The target is a DUF302 domain-containing protein from Alphaproteobacteria.

Target sequence: MTKAALQTVAFSESGTAATSFQRALSSTLPVEEIVTRLKDRILAADLWVLHEINPQMLLHRGGYDIGPARQILFFHPRLMSRLLAADSAALLEVPLKFAVIGFREGRTELRWLDPGKAFARYRSPALAALGDELADVCESIVAGLDP

Starting nanobody, numbered sequentially along the chain: QVQLVESGGGLVQPGGSLRLSCAASGSKFRILVMGWYRQAPGKQRELVAHILLLGTTEYADSVKGRFTISRDNAKNTVYLQMNSLKPEDTAVYYCNEFSGPLTEEALRGGSGYASWGQGTQVTVSS

All structures and outcomes here are computed rather than measured, so every statement about binding is a prediction from a modeled interface.

## Leu53 to Gln

After mutation of Leu53 to Gln in the binder's CDR2, predicted binding falls relative to the starting design. Leu53 packs against target Ala45 and Val137, whereas the mutant cannot be placed reliably on the target. A polar amide probably suits this nonpolar patch poorly.

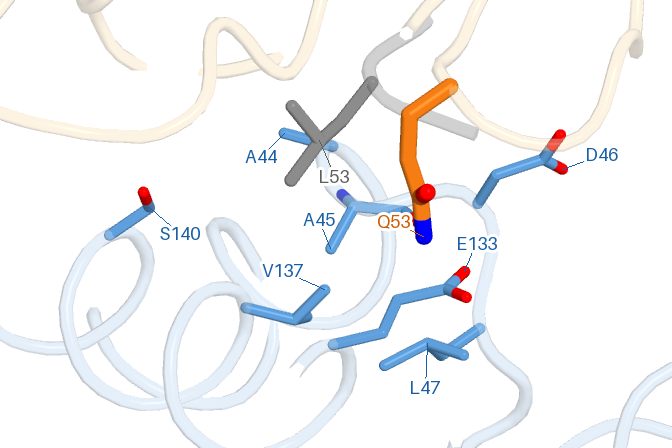
Leu53 to Gln near target Ala45 and Val137, with the old side chain in gray, the new one in orange and target residues in blue. These views use one predicted model apiece and draw its polar contacts as dashes; the text follows the consensus of the predictions, so the two can differ.

## Arg30 to Gln and Thr103 to Ile

Together, Arg30 to Gln in CDR1 and Thr103 to Ile in CDR3 are predicted to stabilize binding. Gln30 gives up the salt bridge to target Asp136 but keeps a backbone hydrogen bond to target Ser140. Thr103 has no lasting contact, while Ile103 packs against target Ala44 and makes a backbone hydrogen bond to target Asp40.

Binder Leu32, Gly100 and Pro101 also gain contacts with target Ala45, Arg41 and Arg37, respectively. CDR3 appears better seated, although neither mutation can be credited alone. Both are carried forward.

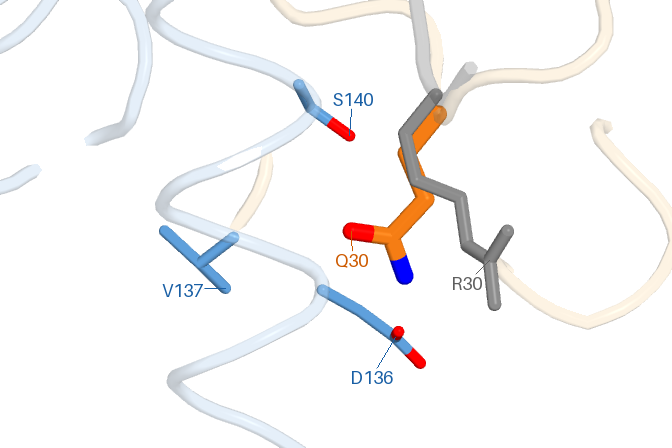
Arg30 to Gln with target Asp136, Val137 and Ser140.

## Leu54 to Asn

As a result of Leu54 to Asn in CDR2, much of the predicted affinity is lost. In the best design so far, Leu54 lies against target Asp46 and Leu47 and makes a backbone hydrogen bond to target Arg78. The mutant has no dependable bound structure, which suggests that a shorter, polar side chain cannot replace this packing.

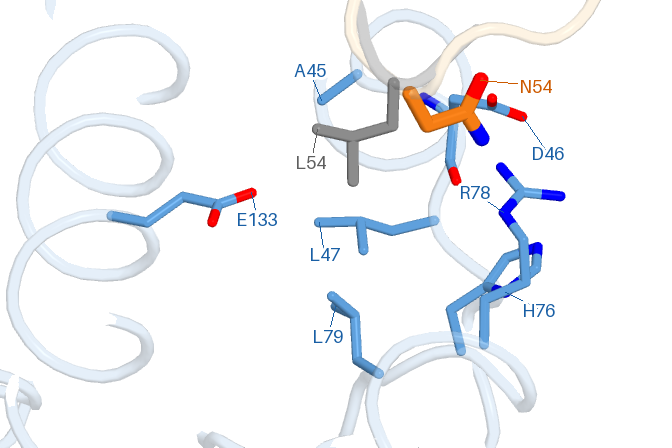
Leu54 to Asn, overlaid on the earlier pose, with target Asp46, Leu47 and Arg78.

## Val33 to Phe and Ile103 to Glu

With Val33 to Phe in CDR1 and Ile103 to Glu in CDR3, modeled binding drops sharply. Both original residues touch target Ala44, and the mutant's position is uncertain. The phenyl ring may crowd this site, or the new carboxylate may be repelled by target Asp40.

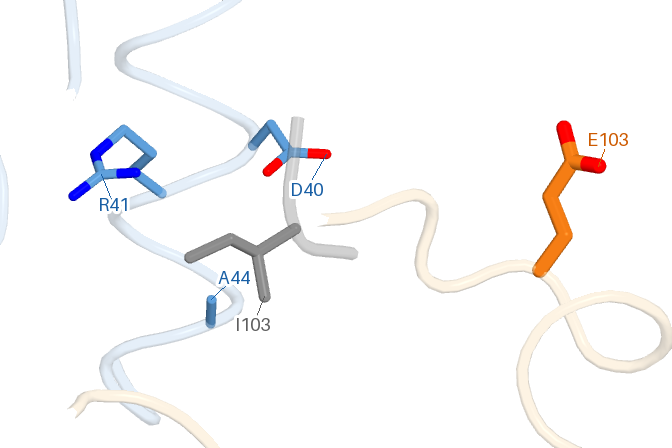
Ile103 to Glu, overlaid on the earlier pose, with target Asp40, Arg41 and Ala44.

## Leu52 to Ile and Thr56 to Val

The CDR2 pair Leu52 to Ile and Thr56 to Val is predicted to be strongly destabilizing. Leu52 packs against target Asp46, and Thr56 hydrogen-bonds to it through both backbone and side chain. No reliable complex emerges for the mutant. Valine lacks the threonine hydroxyl, a plausible cause, but the altered branching at position 52 could also contribute.

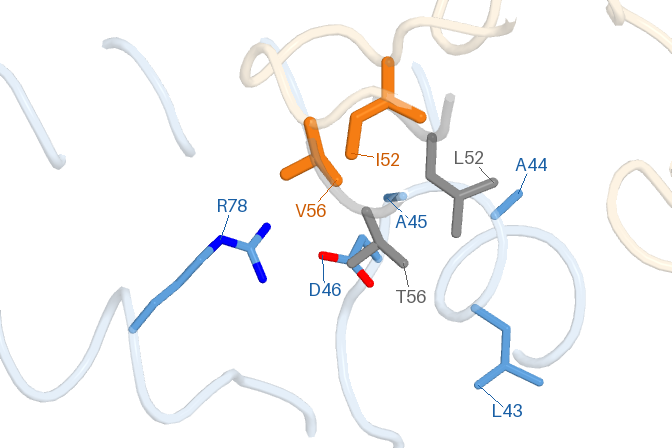
Leu52 to Ile and Thr56 to Val with target Ala45, Asp46 and Arg78.

## Ile103 to Ser

Mutating Ile103 to Ser in CDR3 causes a large loss of predicted affinity. Ser103 keeps neither contact with target Asp40 and Ala44. Binder Gly100 and Pro101 release target Arg41 and Arg37, and binder Leu102 moves from target Thr36 to Leu43 and Ala44, where it sits in the starting design. Isoleucine therefore seems to hold the surrounding loop in place.

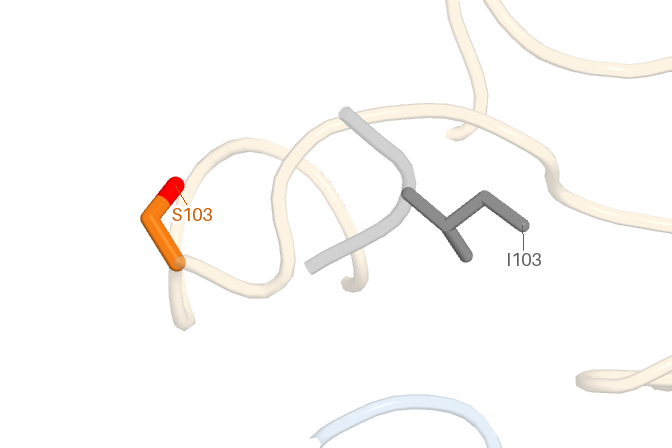
Ile103 to Ser, with the old binder overlaid on the new pose and no target residue close enough to draw.

## Leu102 to Tyr

After Leu102 to Tyr in CDR3, modeled binding stays about level with the best design so far. Leu102 rests against target Thr36, Arg37 and Asp40. Tyr102 keeps only the Arg37 packing but adds a hydrogen bond to target Glu33. The changes appear to cancel, and leucine is retained.

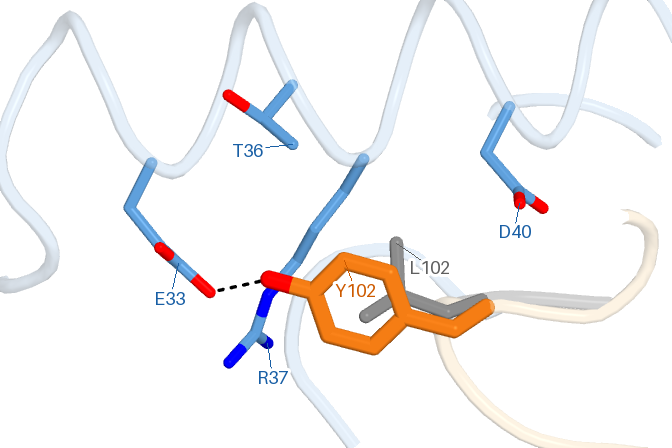
Leu102 to Tyr with target Glu33, Thr36, Arg37 and Asp40.

## Gly100 to Gln and Glu104 to Asp

Gly100 to Gln and Glu104 to Asp, both in CDR3, are predicted to destabilize binding severely. The original residues make backbone hydrogen bonds to target Arg41 and Asp40, respectively, and Glu104 also packs against target Leu43 and Ala44. The mutant cannot be positioned with confidence. The loop may need glycine's flexibility, or aspartate may be too short to preserve the packing.

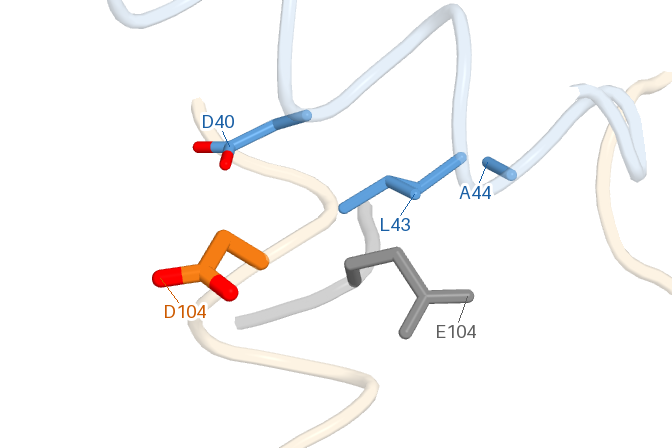
Glu104 to Asp with target Asp40, Leu43 and Ala44.

## Leu52 to Asp and Leu54 to Ile

As a result of Leu52 to Asp and Leu54 to Ile in CDR2, predicted affinity is greatly reduced. Both leucines contact target Asp46, and the mutant yields no trustworthy pose. Asp52 would put like charges close together, while the beta-branched Ile54 may fit poorly against target Leu47. Their effects cannot be separated.

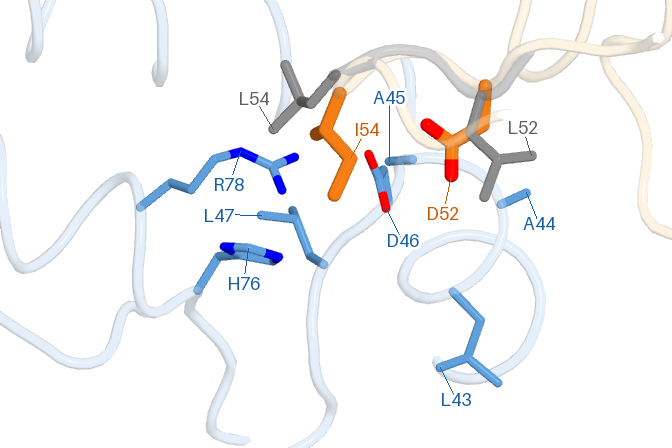
Leu52 to Asp and Leu54 to Ile, overlaid on the earlier pose, with target Asp46, Leu47 and Arg78.

## Ile103 to Arg

Following Ile103 to Arg in CDR3, computed binding declines. Arg103 forms no persistent contact, even though its charge could complement target Asp40. Binder Leu102 also leaves target Thr36, and binder Glu104 loses target Asp40 and Leu43. As with serine, the result suggests that this position depends on nonpolar packing against target Ala44.

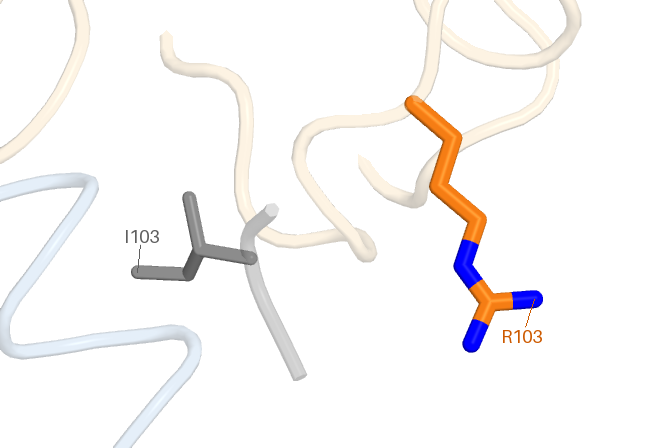
Ile103 to Arg, with the old binder overlaid on the new pose and no target residue within drawing range.

## Val33 to Gln and Pro101 to Ser

Combining Val33 to Gln in CDR1 with Pro101 to Ser in CDR3 is predicted to be highly destabilizing. Val33 packs against target Ala44 and Pro101 against target Arg37, but the mutant's contacts cannot be assigned reliably. Both mutations make a nonpolar contact residue polar, and removing proline may also loosen the loop.

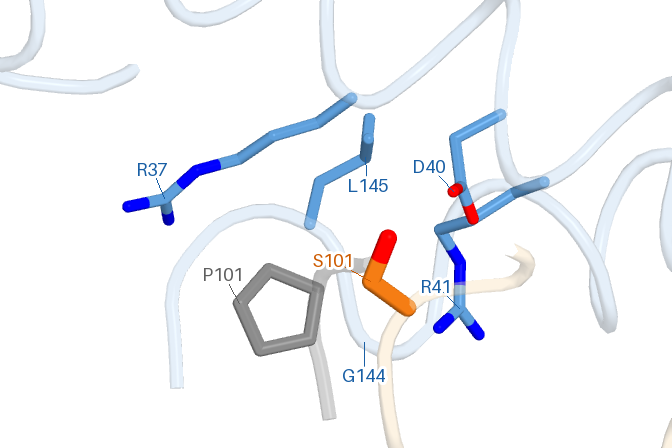
Pro101 to Ser, overlaid on the earlier pose, with target Arg37, Asp40 and Arg41.

## Thr56 to Asn

Thr56 to Asn in CDR2 brings a gain in predicted affinity. Asn56 keeps the backbone hydrogen bond to target Asp46 and replaces the side-chain bond with packing. Binder Gly55 loses its own backbone bond to that aspartate. Binder Leu54, however, now packs against target Ala45 and Val137 and forms a backbone-to-backbone hydrogen bond with Ala45.

The benefit probably comes from this resettling of the loop, and the threonine hydroxyl is evidently dispensable. Asn56 joins the best design so far.

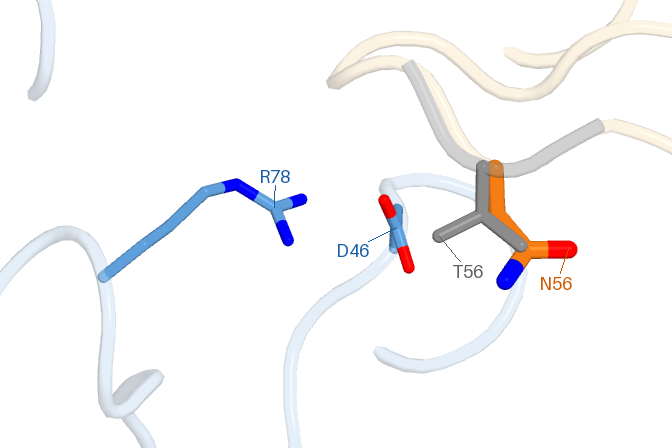
Thr56 to Asn with target Asp46 and Arg78.

## Gln30 to Tyr

After Gln30 to Tyr in CDR1, modeled binding moves downward. Tyr30 keeps the backbone hydrogen bond to target Ser140 and adds packing against target Asp136, Val137 and Ser140. Meanwhile, binder Leu54 exchanges target Ala45 and Val137 for Leu79, and binder Leu102 loses target Thr36. The ring may gain its contacts at the expense of the other loops.

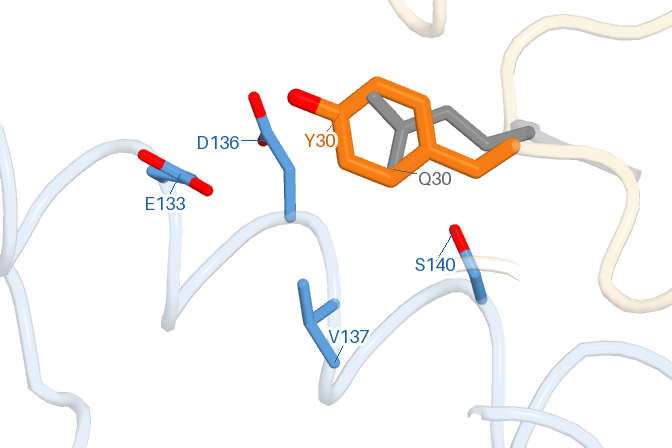
Gln30 to Tyr with target Asp136, Val137 and Ser140.

## Pro101 to Ile and Ile103 to Leu

The CDR3 pair Pro101 to Ile and Ile103 to Leu is predicted to destabilize binding substantially. The original residues pack against target Arg37 and Ala44, respectively, while the mutant has no well-defined placement. Both replacements are nonpolar, so proline's backbone constraint or isoleucine's particular shape may be what is missing.

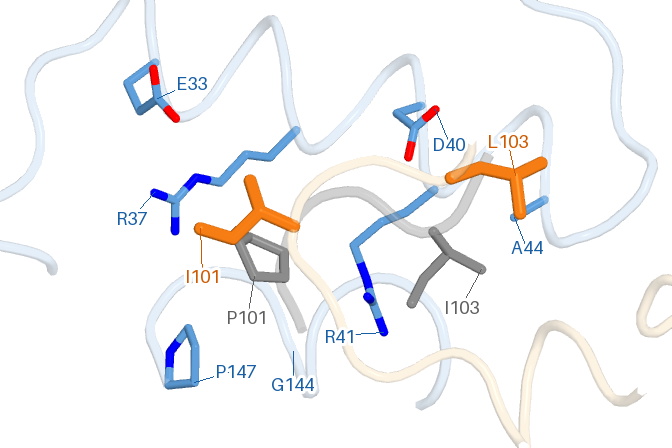
Pro101 to Ile and Ile103 to Leu with target Arg37, Asp40, Arg41 and Ala44.

## Glu104 to Tyr

As a result of Glu104 to Tyr in CDR3, predicted affinity increases. Tyr104 preserves the backbone hydrogen bond to target Asp40 and the packing against target Leu43 and Ala44, and it now packs against Asp40 as well. The gain plausibly reflects a broader contact surface and the removal of a negative charge beside the aspartate. The mutation is carried forward.

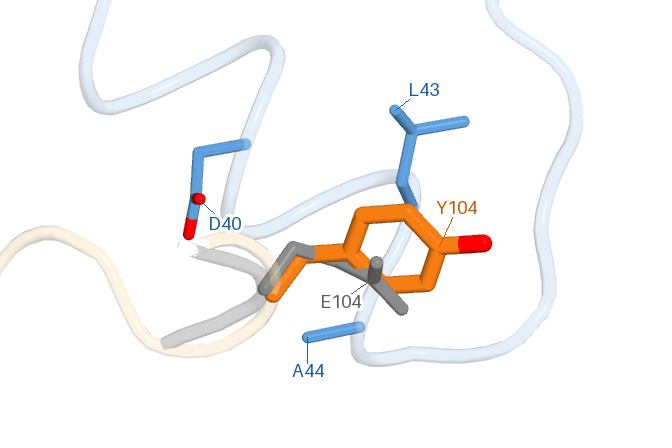
Glu104 to Tyr with target Asp40, Leu43 and Ala44.

## Gln30 to Tyr and Leu52 to Gln

With Gln30 to Tyr in CDR1 and Leu52 to Gln in CDR2, modeled binding is essentially unchanged. Tyr30 makes the same contacts as before. Gln52 keeps the packing against target Asp46, adds target Ala44, and hydrogen-bonds to the backbone of target Leu43 and Ala44. Binder Leu32 loses target Ala45, and binder Leu54 loses target Val137.

Gln52 may offset a cost of Tyr30, but it is not tested alone and the background now includes Tyr104. Neither mutation is kept.

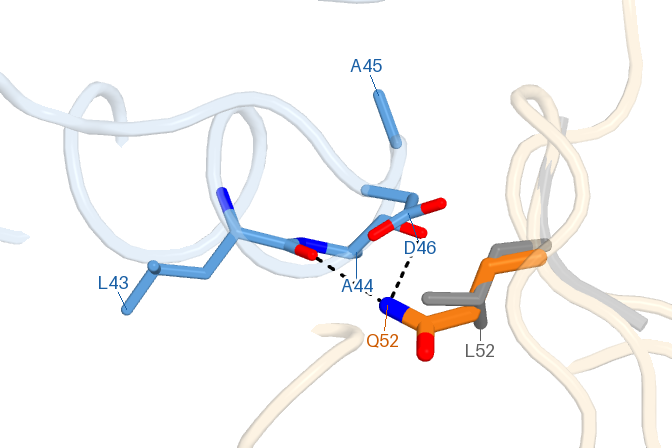
Leu52 to Gln with target Leu43, Ala44, Ala45 and Asp46.

## Overall best design

The overall best design carries Arg30 to Gln, Thr56 to Asn, Thr103 to Ile and Glu104 to Tyr. Its interface is modeled with confidence, and it is predicted to bind far better than the starting nanobody.

Final sequence: QVQLVESGGGLVQPGGSLRLSCAASGSKFQILVMGWYRQAPGKQRELVAHILLLGNTEYADSVKGRFTISRDNAKNTVYLQMNSLKPEDTAVYYCNEFSGPLIYEALRGGSGYASWGQGTQVTVSS

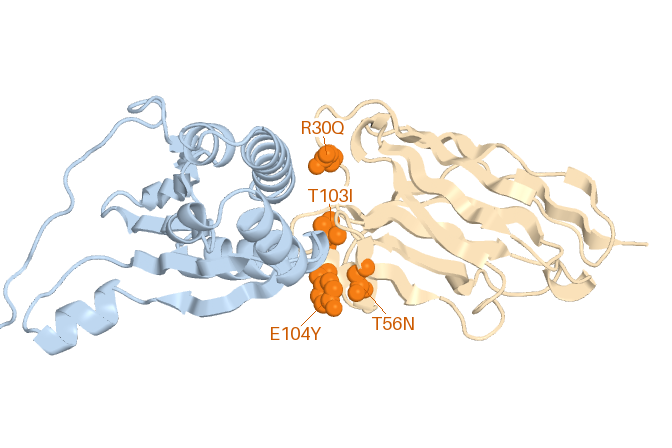
The whole final complex, with the target in pale blue, the binder in pale orange and side chains that differ from the start as orange spheres.

## What the predictions favor

The interface centers on the target helix from Thr36 to Ala45 and the adjoining Asp46 and Leu47. Along the helix, the predictions favor isoleucine at binder position 103 and an uncharged aromatic at 104, both covering target Ala44 while their backbones bond to target Asp40. Binder position 102 accepts leucine or tyrosine. Binder Val33, Gly100 and Pro101 are best retained, although they are changed only in double mutants.

In CDR2, the predictions favor leucines at 53 and 54 against target Ala45 and Val137, with asparagine at 56 beside target Asp46. Binder position 52 suits leucine and may tolerate a neutral amide. On the other target helix, binder Phe29 packs against Glu139 and Ala143, and binder Leu32 bridges from Ser140 to the central helix. Glutamine suffices at binder position 30, without a salt bridge.

The predictions disfavor polar replacements at binder positions 53, 54 and 103, and probably acidic side chains near target Asp40 and Asp46. They also caution against bulky additions that gain local contacts while unseating a neighboring loop.